Mutating a minibinder against a Planctomonas DUF3846 protein

The surface covered by this binder is a patch of short helices, loops and a little strand on the DUF3846 domain-containing protein from Planctomonas sp. JC2975. A phenylalanine, prolines and valines give it a nonpolar character, with acidic side chains and exposed backbone groups nearby. All structures and effects described here come from structure prediction, and real binding may differ.

Target sequence: MLNGMLVNTEGAMRSVQVDDRNAVTLRWSRQAALGCDYLNVVRMSDGIDCWVDDEGLYRGEFNPVLTVMTDRTRYTSPLLGSGLFLGRIAATGAMASLTGEQIATIWQWWLAASREVTNAPVAV

Starting binder, 77 residues: MNPFQLLVALQKAGASPKEAARILLRNFPDPELRRELAAAKSDKERMLVLIRWAWSEYREEKARNGGGSGRRRRRRR

In silico complex, binder last:
Amino acid sequence: MLNGMLVNTEGAMRSVQVDDRNAVTLRWSRQAALGCDYLNVVRMSDGIDCWVDDEGLYRGEFNPVLTVMTDRTRYTSPLLGSGLFLGRIAATGAMASLTGEQIATIWQWWLAASREVTNAPVAV
Amino acid sequence: MNPFQLLVALQKAGASPKEAARILLRNFPDPELRRELAAAKSDKERMLVLIRWAWSEYREEKARNGGGSGRRRRRRR
């Protein structure tokens, strides 16, 4: 099992587990978590990858929190559907459980994004 | 409220794509947005037009506030 974080289209973030017993199960578990048939990935910093629905533009609801979270990379397009964050081992490219430091980093991204999405430009 | 935040609020309120388009154009008149919405042939296309436009506006405002100066005088990084 790999420990990941999921951000849904409502902006809620929760811990999830991904079944990594073999390559087929790993693919199906990520597809099930995202509710999608085809996977794509947004490479973040700090050894973190964000897995998304490759057909999100056609099938998904807009995910503004996730979109703002990924804007800190060279990825500049809106994201639709949920996002699944997992670790990536640089030496092998293999998926891994998020470390405690990676989880803390994702929380910081999520908090900043959530504030931007919900804040009015001028309160007064 | 910027266009991105307004679109998000309308989505949370359950506004249809047509209703969201009407409200966004009323609050943020933009000829290019109006043309793209006129060309949209379905609610799905209409919502995608709104999403892309609002995101583009958000990113442009972010770039102006980060690289520009003197626009609002009050905005700082």
């Amino acid at each position: 099992m790999l420990n990941g974080m999921l951000v849904n289209t409502e902006g809620a973030m929760r811990s999830v587990q991904v079944d990594d017993r073999n390559a087929v199960t790993l693919r199906w578990s990520r597809q099930a978590a995202l509710g999608c048939d085809y996977l794509n990935v947004v490479r973040m910093s700090d050894g973190i990858d964000c897995w998304v629905d490759d057909e999100g533009l056609y099938r998904g609801e807009f995910n503004p929190v996730l979109t703002v979270m990924t804007d800190r990379t060279r990825y500049t397009s809106p994201l639709l559907g949920s996002g699944l964050f997992l670790g990536r081992i640089a030496a092998t490219g293999a998926m891994a459980s998020l470390t405690g430091e990676q989880i803390a980093t994702i929380w910081q991204w999520w908090l900043a994004a959530s504030r931007e999405v919900t804040n009015a430009p001028v309160a007064v | 409220m910027n266009p991105f935040q307004l679109l998000v609020a309308l989505q949370k309120a359950g506004a249809s794509p047509k209703e969201a388009a009407r409200i966004l154009l009323r609050n943020f008149p933009d000829p290019e947005l109006r043309r793209e919405l006129a060309a949209a042939k379905s609610d799905k296309e209409r919502m995608l037009v709104l999403i892309r436009w609002a995101w583009s506006e958000y990113r442009e405002e972010k770039a102006r506030n980060g690289g520009g100066s003197g626009r609002r005088r009050r905005r700082r990084r």

The starting binder engaged mainly through helices 1 and 4. On helix 1, F4 and V8 lay against target P64 and V117, while Q5 and Q11 hydrogen-bonded to the target backbone. On helix 4, I51 rested on target F62 and P78, and W55 against target T67, V68, D71 and P78. Each variant was compared with the baseline, meaning the best design up to that point. Mutations always refer to the binder, and target residues are labelled as such.

Variant 1. L48R/I51D/R59T made predicted binding much weaker, and no reliable bound arrangement emerged. I51D put a charge where helix 4 had met nonpolar target F62 and P78, while R59T removed a salt bridge to target D71. L48 had only grazed target L57 and L80. Burying an aspartate is costly because it must shed water, but its share of the loss was not isolated.

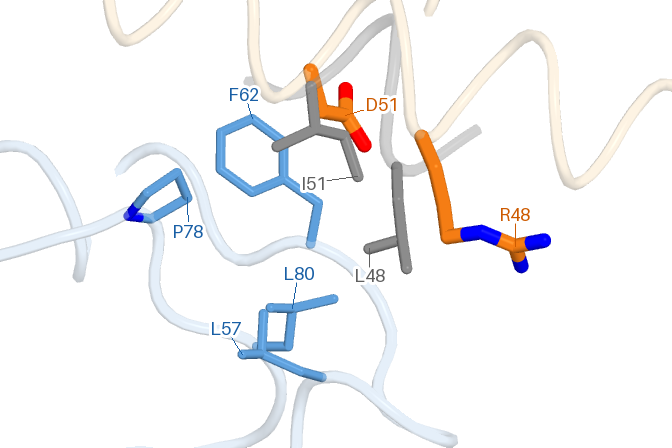
I51D and L48R beside target L57, F62, P78 and L80, with old side chains gray, new ones orange and target residues blue. Throughout, dashed lines are the polar contacts of just the one model drawn; the text follows the consensus of the predictions, so the two can differ.

Variant 2. With K44R/R52F/R59K, predicted binding was much stronger. On helix 4, K44 had simply leaned on target Y58, whereas R44 hydrogen-bonded to the backbone of target G56, L57, Y58 and G60 and lay against target R59. Arginine's broad, donor-rich tip probably suits the carbonyls exposed at the end of this target helix. F52 settled onto target L57 and P78, which R52 had hardly reached, and K59 kept the salt bridge to target D71. All three mutations entered the baseline, with the credit undivided.

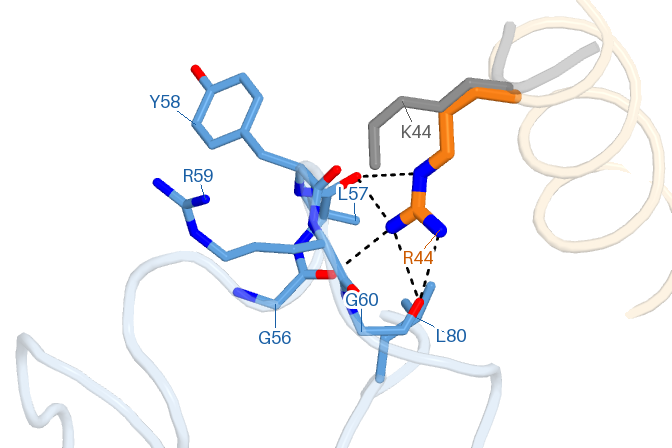
K44R with target G56 through G60 and L80.

Variant 3. Q11A/W55G/K62E gave much weaker predicted binding, and the binder could not be placed with confidence. Glycine erased the large W55 ring, which had spanned target T67, V68, D71 and T76 through P78, and it also tends to loosen helices. That is a plausible cause, although Q11 had touched target F62 as well. K62 had no consistent partner in this baseline.

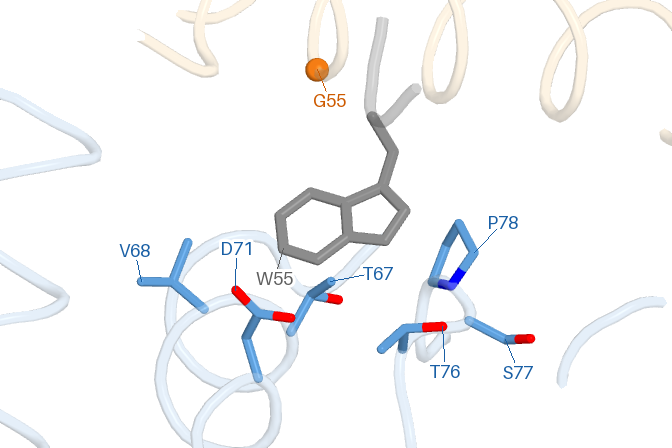
W55G, laid onto the earlier design's pose, with target T67, V68, D71 and T76 through P78.

Variant 4. For R44M/F52V/W55Q, predicted binding came out far weaker, with no dependable model of the complex. Methionine cannot donate arginine's side-chain hydrogen bonds, and valine and glutamine offer less nonpolar surface than the rings that had met target P78. Any of these helix 4 changes could have mattered.

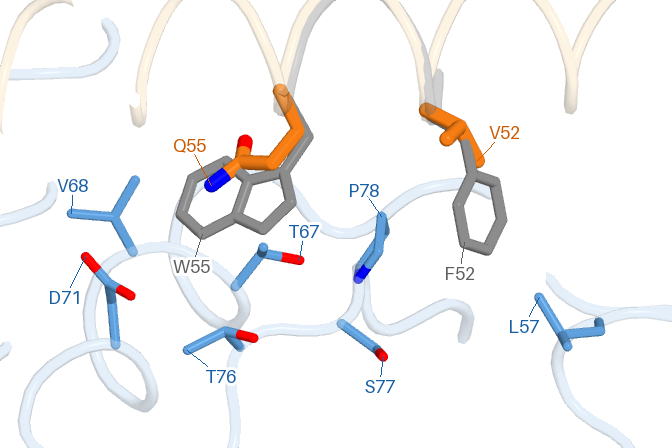
W55Q and F52V, superimposed on the earlier design's pose, near target L57, V68, T76 and P78.

Variant 5. Q5M/V8W/F52L weakened predicted binding greatly. W8 reached farther than valine, adding contacts that included target E10, F62, V65 and a hydrogen bond to the backbone of target T9. However, M5 traded a backbone hydrogen bond at target E116 for contact with target V117 and T118, L52 lost target L57, and binder F4 lost target V68. A wider footprint at one position did not ensure a better design.

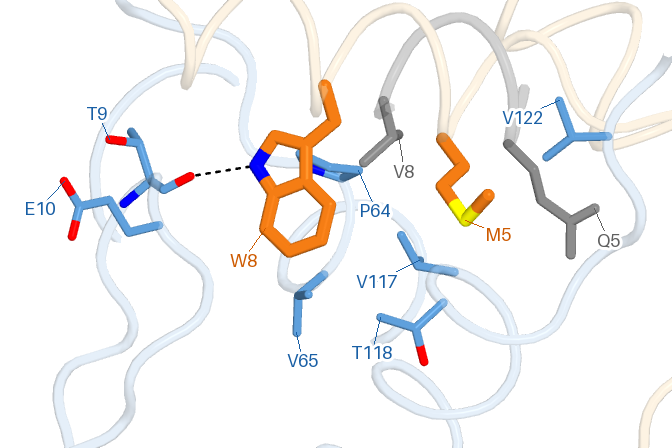
V8W and Q5M among target T9, E10, P64, V65, V117 and T118.

Variant 6. After Q11R/K12T/F52I, predicted binding was weaker. R11 formed hydrogen bonds to the backbone of target T9 and F62, where glutamine had rested on target F62, and position 12 had little contact before or after. I52 lost target L57 and only brushed target P78. The shorter, branched side chain may have cost more than the new bonds returned.

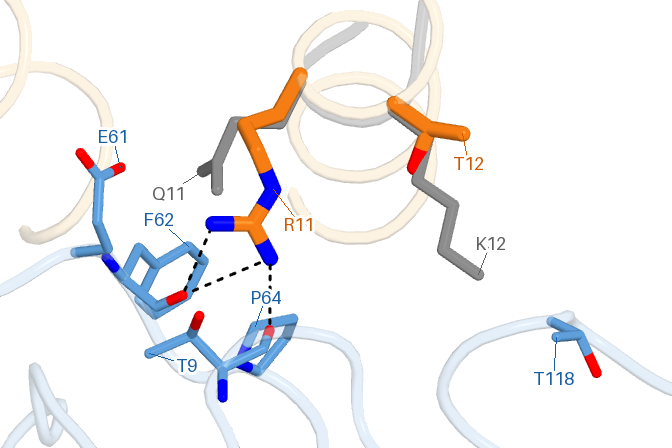
Q11R and K12T with target T9, E61, F62, P64 and T118.

Variant 7. F4L/K12R/S42T made predicted binding stronger. L4 kept only target F62 from the broader patch under F4, while R12 gained a hydrogen bond to the backbone of target E10. Loop position 42 stayed without a steady contact. Elsewhere, binder Q5, L7 and Y58 gained contact with target V117, F62 and V68 respectively, and binder V8 lost target V117, suggesting that the interface had resettled. The three mutations were carried forward together as the new baseline.

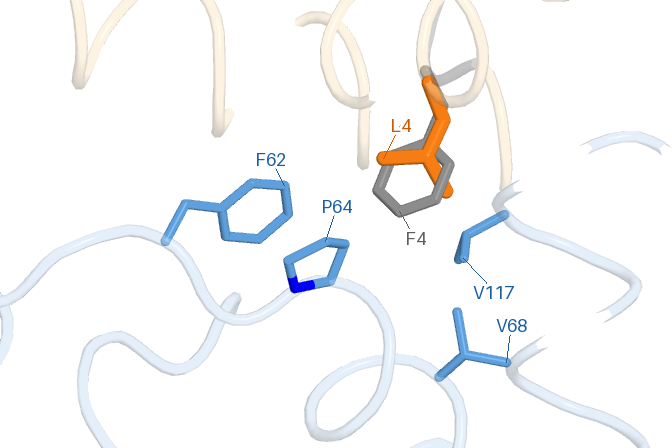
F4L beside target F62, P64, V68 and V117.

Variant 8. A20I/R71P/R72Y left predicted binding much weaker and the binder's placement uncertain. Neither A20 in helix 2 nor the loop arginines had held a steady contact, so the interface does not explain this result. An effect on the binder's own fold or charge is possible.

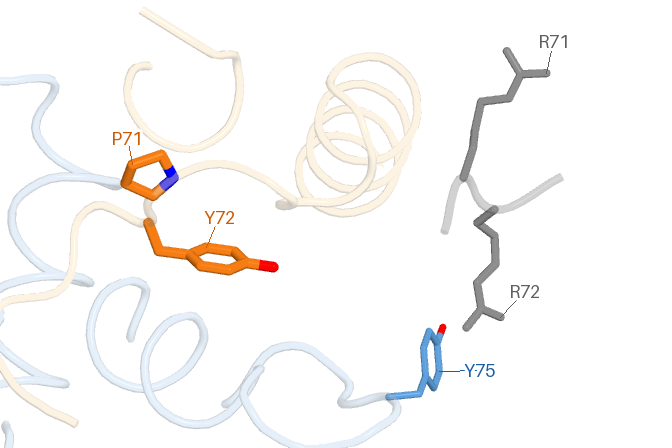
R71P and R72Y, laid onto the earlier design's pose, with target Y75.

Variant 9. The M1D/Q11N/Y58I variant was predicted to bind much more weakly, and no trustworthy complex formed. Q11 had hydrogen-bonded to the backbone of target F62, a reach that the shorter asparagine may lack. Isoleucine could not reproduce the hydrogen bond from binder Y58 to target E116. M1 had made only a glancing contact.

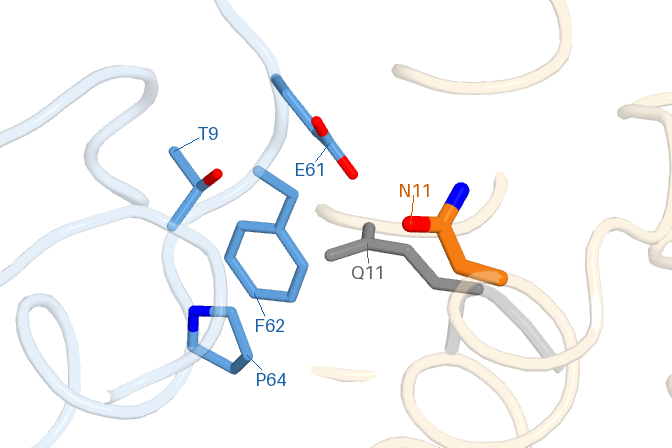
Q11N, overlaid on the earlier design's pose, near target T9, E61, F62 and P64.

Variant 10. Q5E/L7A/F52N led to far weaker predicted binding. E5 touched target A120 in place of glutamine's bond to the backbone of target E116, A7 no longer reached target F62, and N52 retained just a trace of contact with target P78. Binder R12 also lost its hydrogen bond. Both helices gave up nonpolar packing, which probably contributed.

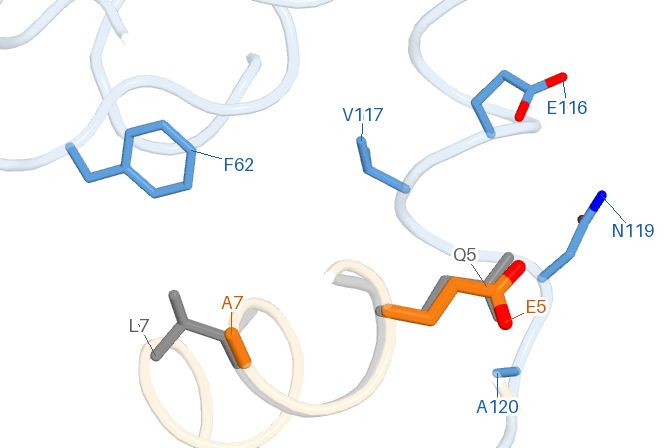
Q5E and L7A with target F62, E116, V117, N119 and A120.

Variant 11. With R44K/I51E/K59Q, predicted binding became much weaker. Of arginine's backbone partners, K44 kept only target G60, so preserving the charge did not preserve the network. E51 lost target P78 and set an acid against target F62, and Q59 replaced the salt bridge to target D71 with a hydrogen bond. On helix 1, the L7 packing and Q11 hydrogen bond at target F62 also disappeared.

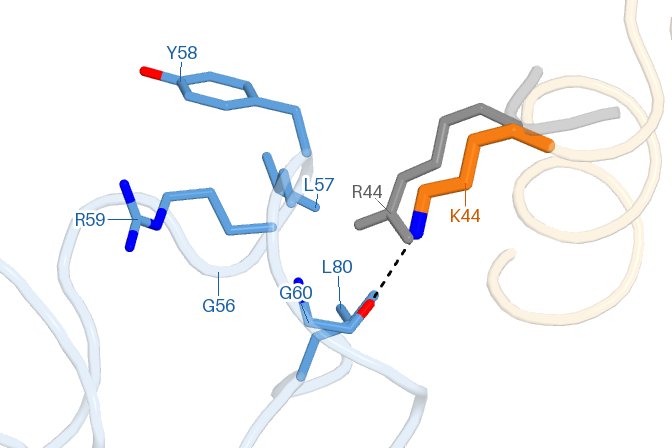
R44K alongside target G56 through G60 and L80.

Variant 12. R44D/W55N/Y58R sharply weakened predicted binding. D44 had no lasting contact, as might be expected of an acid facing carbonyl oxygens, and N55 merely skimmed target T67 and P78. Binder L7, Q11 and R12 lost interactions too. R58 did form salt bridges with target D71 and E116, but these apparently could not offset the losses.

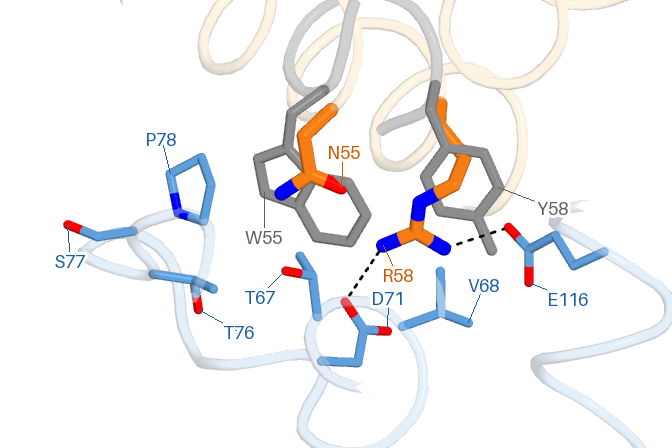
W55N and Y58R among target T67, V68, D71, P78 and E116.

Variant 13. For R12G/R44K/I51W, predicted binding was far weaker, and no convincing placement was found. Both replaced arginines had bonded to the target backbone, and tryptophan may have been too bulky for isoleucine's space against target F62 and P78. Since R44K again came with other mutations, its own cost remained unknown.

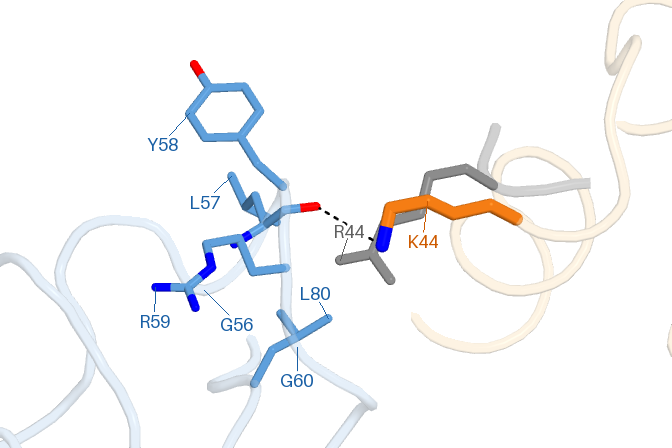
R44K near target G56, L57, Y58, R59 and G60.

Variant 14. L4M/Q11I/Y58I produced much weaker predicted binding, without a reliable complex to inspect. The isoleucines removed the polar groups with which Q11 and Y58 could bond to target F62 and E116, so these positions probably need more than nonpolar bulk. L4M, facing target F62, was chemically milder but was not tested alone.

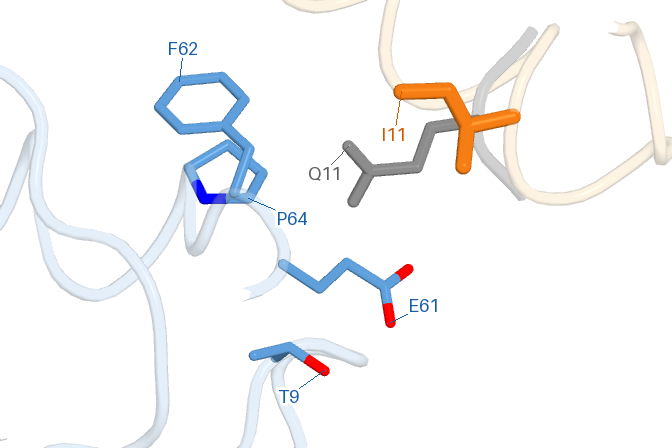
Q11I, placed on the earlier design's pose, with target T9, E61, F62 and P64.

Variant 15. Under L4Q/V8T/F52M, predicted binding was much weaker and the bound geometry unresolved. Glutamine and threonine brought polar groups to positions that had covered target F62 and P64. Methionine replaced the flat ring against target L57 and P78 with a flexible chain. Each change plausibly made a poorer match to a nonpolar surface.

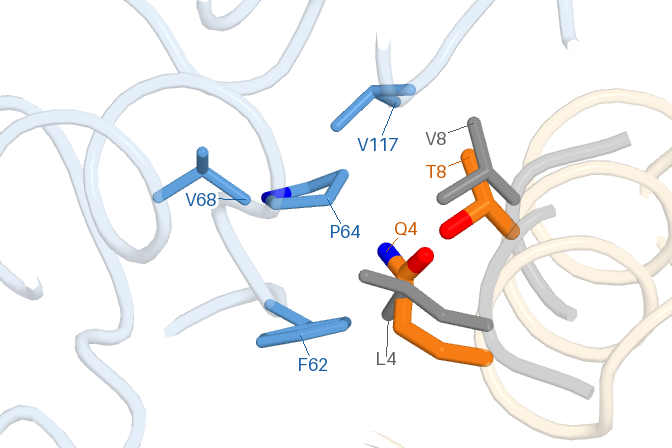
L4Q and V8T beside target F62, P64, V68 and V117.

Variant 16. R44N/Y58H/K62H resulted in weaker predicted binding. N44 only grazed target L57 and Y58, probably being too short to make arginine's backbone bonds. H58 kept a hydrogen bond to target E116 but lost target V68, and H62 gave up the salt bridge to target D71.

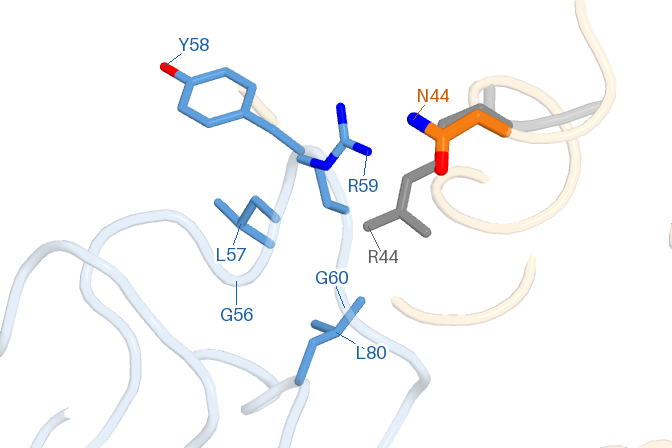
R44N with target G56 through G60 and L80.

Variant 17. Q5K/R44I/K59Y made predicted binding far weaker, and the model could not settle on a complex. The original residues had all made polar links: Q5 to the backbone of target E116, R44 to the backbone around target L57, and K59 to target D71. Removing them together probably loosened both helices' hold.

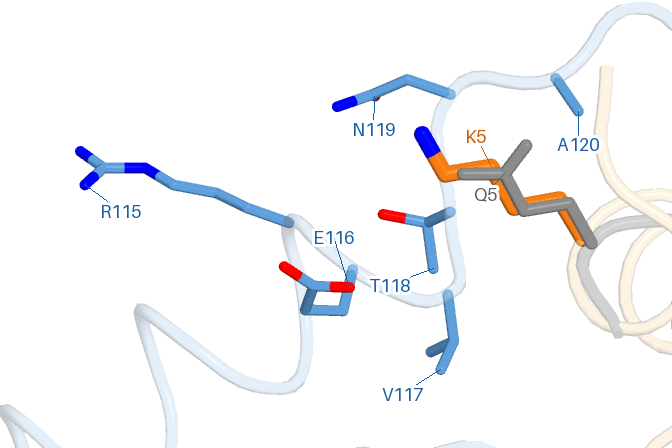
Q5K beside target R115 through A120.

The best design overall was variant 7, which carried F4L/K12R/S42T/K44R/R52F/R59K relative to the start. Its predicted binding was much stronger than the starting binder's, and its interface was modelled with confidence.

Final sequence: MNPLQLLVALQRAGASPKEAARILLRNFPDPELRRELAAAKTDRERMLVLIFWAWSEYKEEKARNGGGSGRRRRRRR

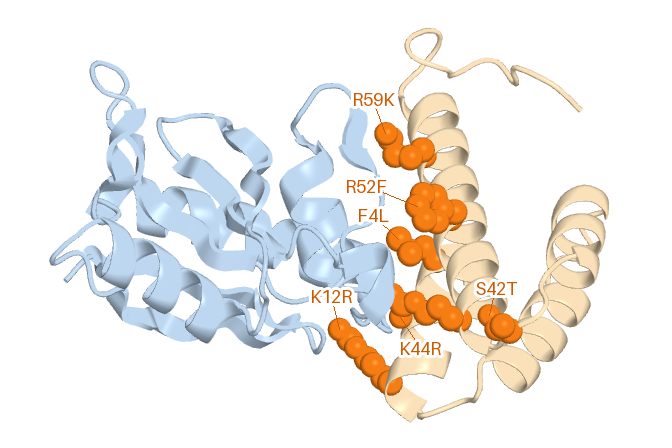
The whole final complex, with the target pale blue, the binder pale orange and side chains that differ from the start as orange spheres.

Against this target, the predictions favor a nonpolar center on binder helix 4: isoleucine at 51 against target F62 and P78, phenylalanine at 52 across target L57 and P78, and tryptophan at 55, covering target T67 and V68 while bonding to the backbone of target T76. At one end they favor arginine at 44, facing the backbone between target G56 and G60. At the other they favor tyrosine at 58 for target V68 and E116, and lysines at 59 and 62 beside target D71.

On helix 1, the favored pattern is medium-sized nonpolar side chains at 4, 7 and 8 over target F62 and P64, with glutamines at 5 and 11 and arginine at 12 reaching the target backbone. Because mutations always came in groups, these individual preferences are inferences. The predictions argue against placing charged or polar groups on the nonpolar patch, giving up the rings at 52 and 55, replacing arginine at 44, or trading away backbone hydrogen bonds for extra bulk.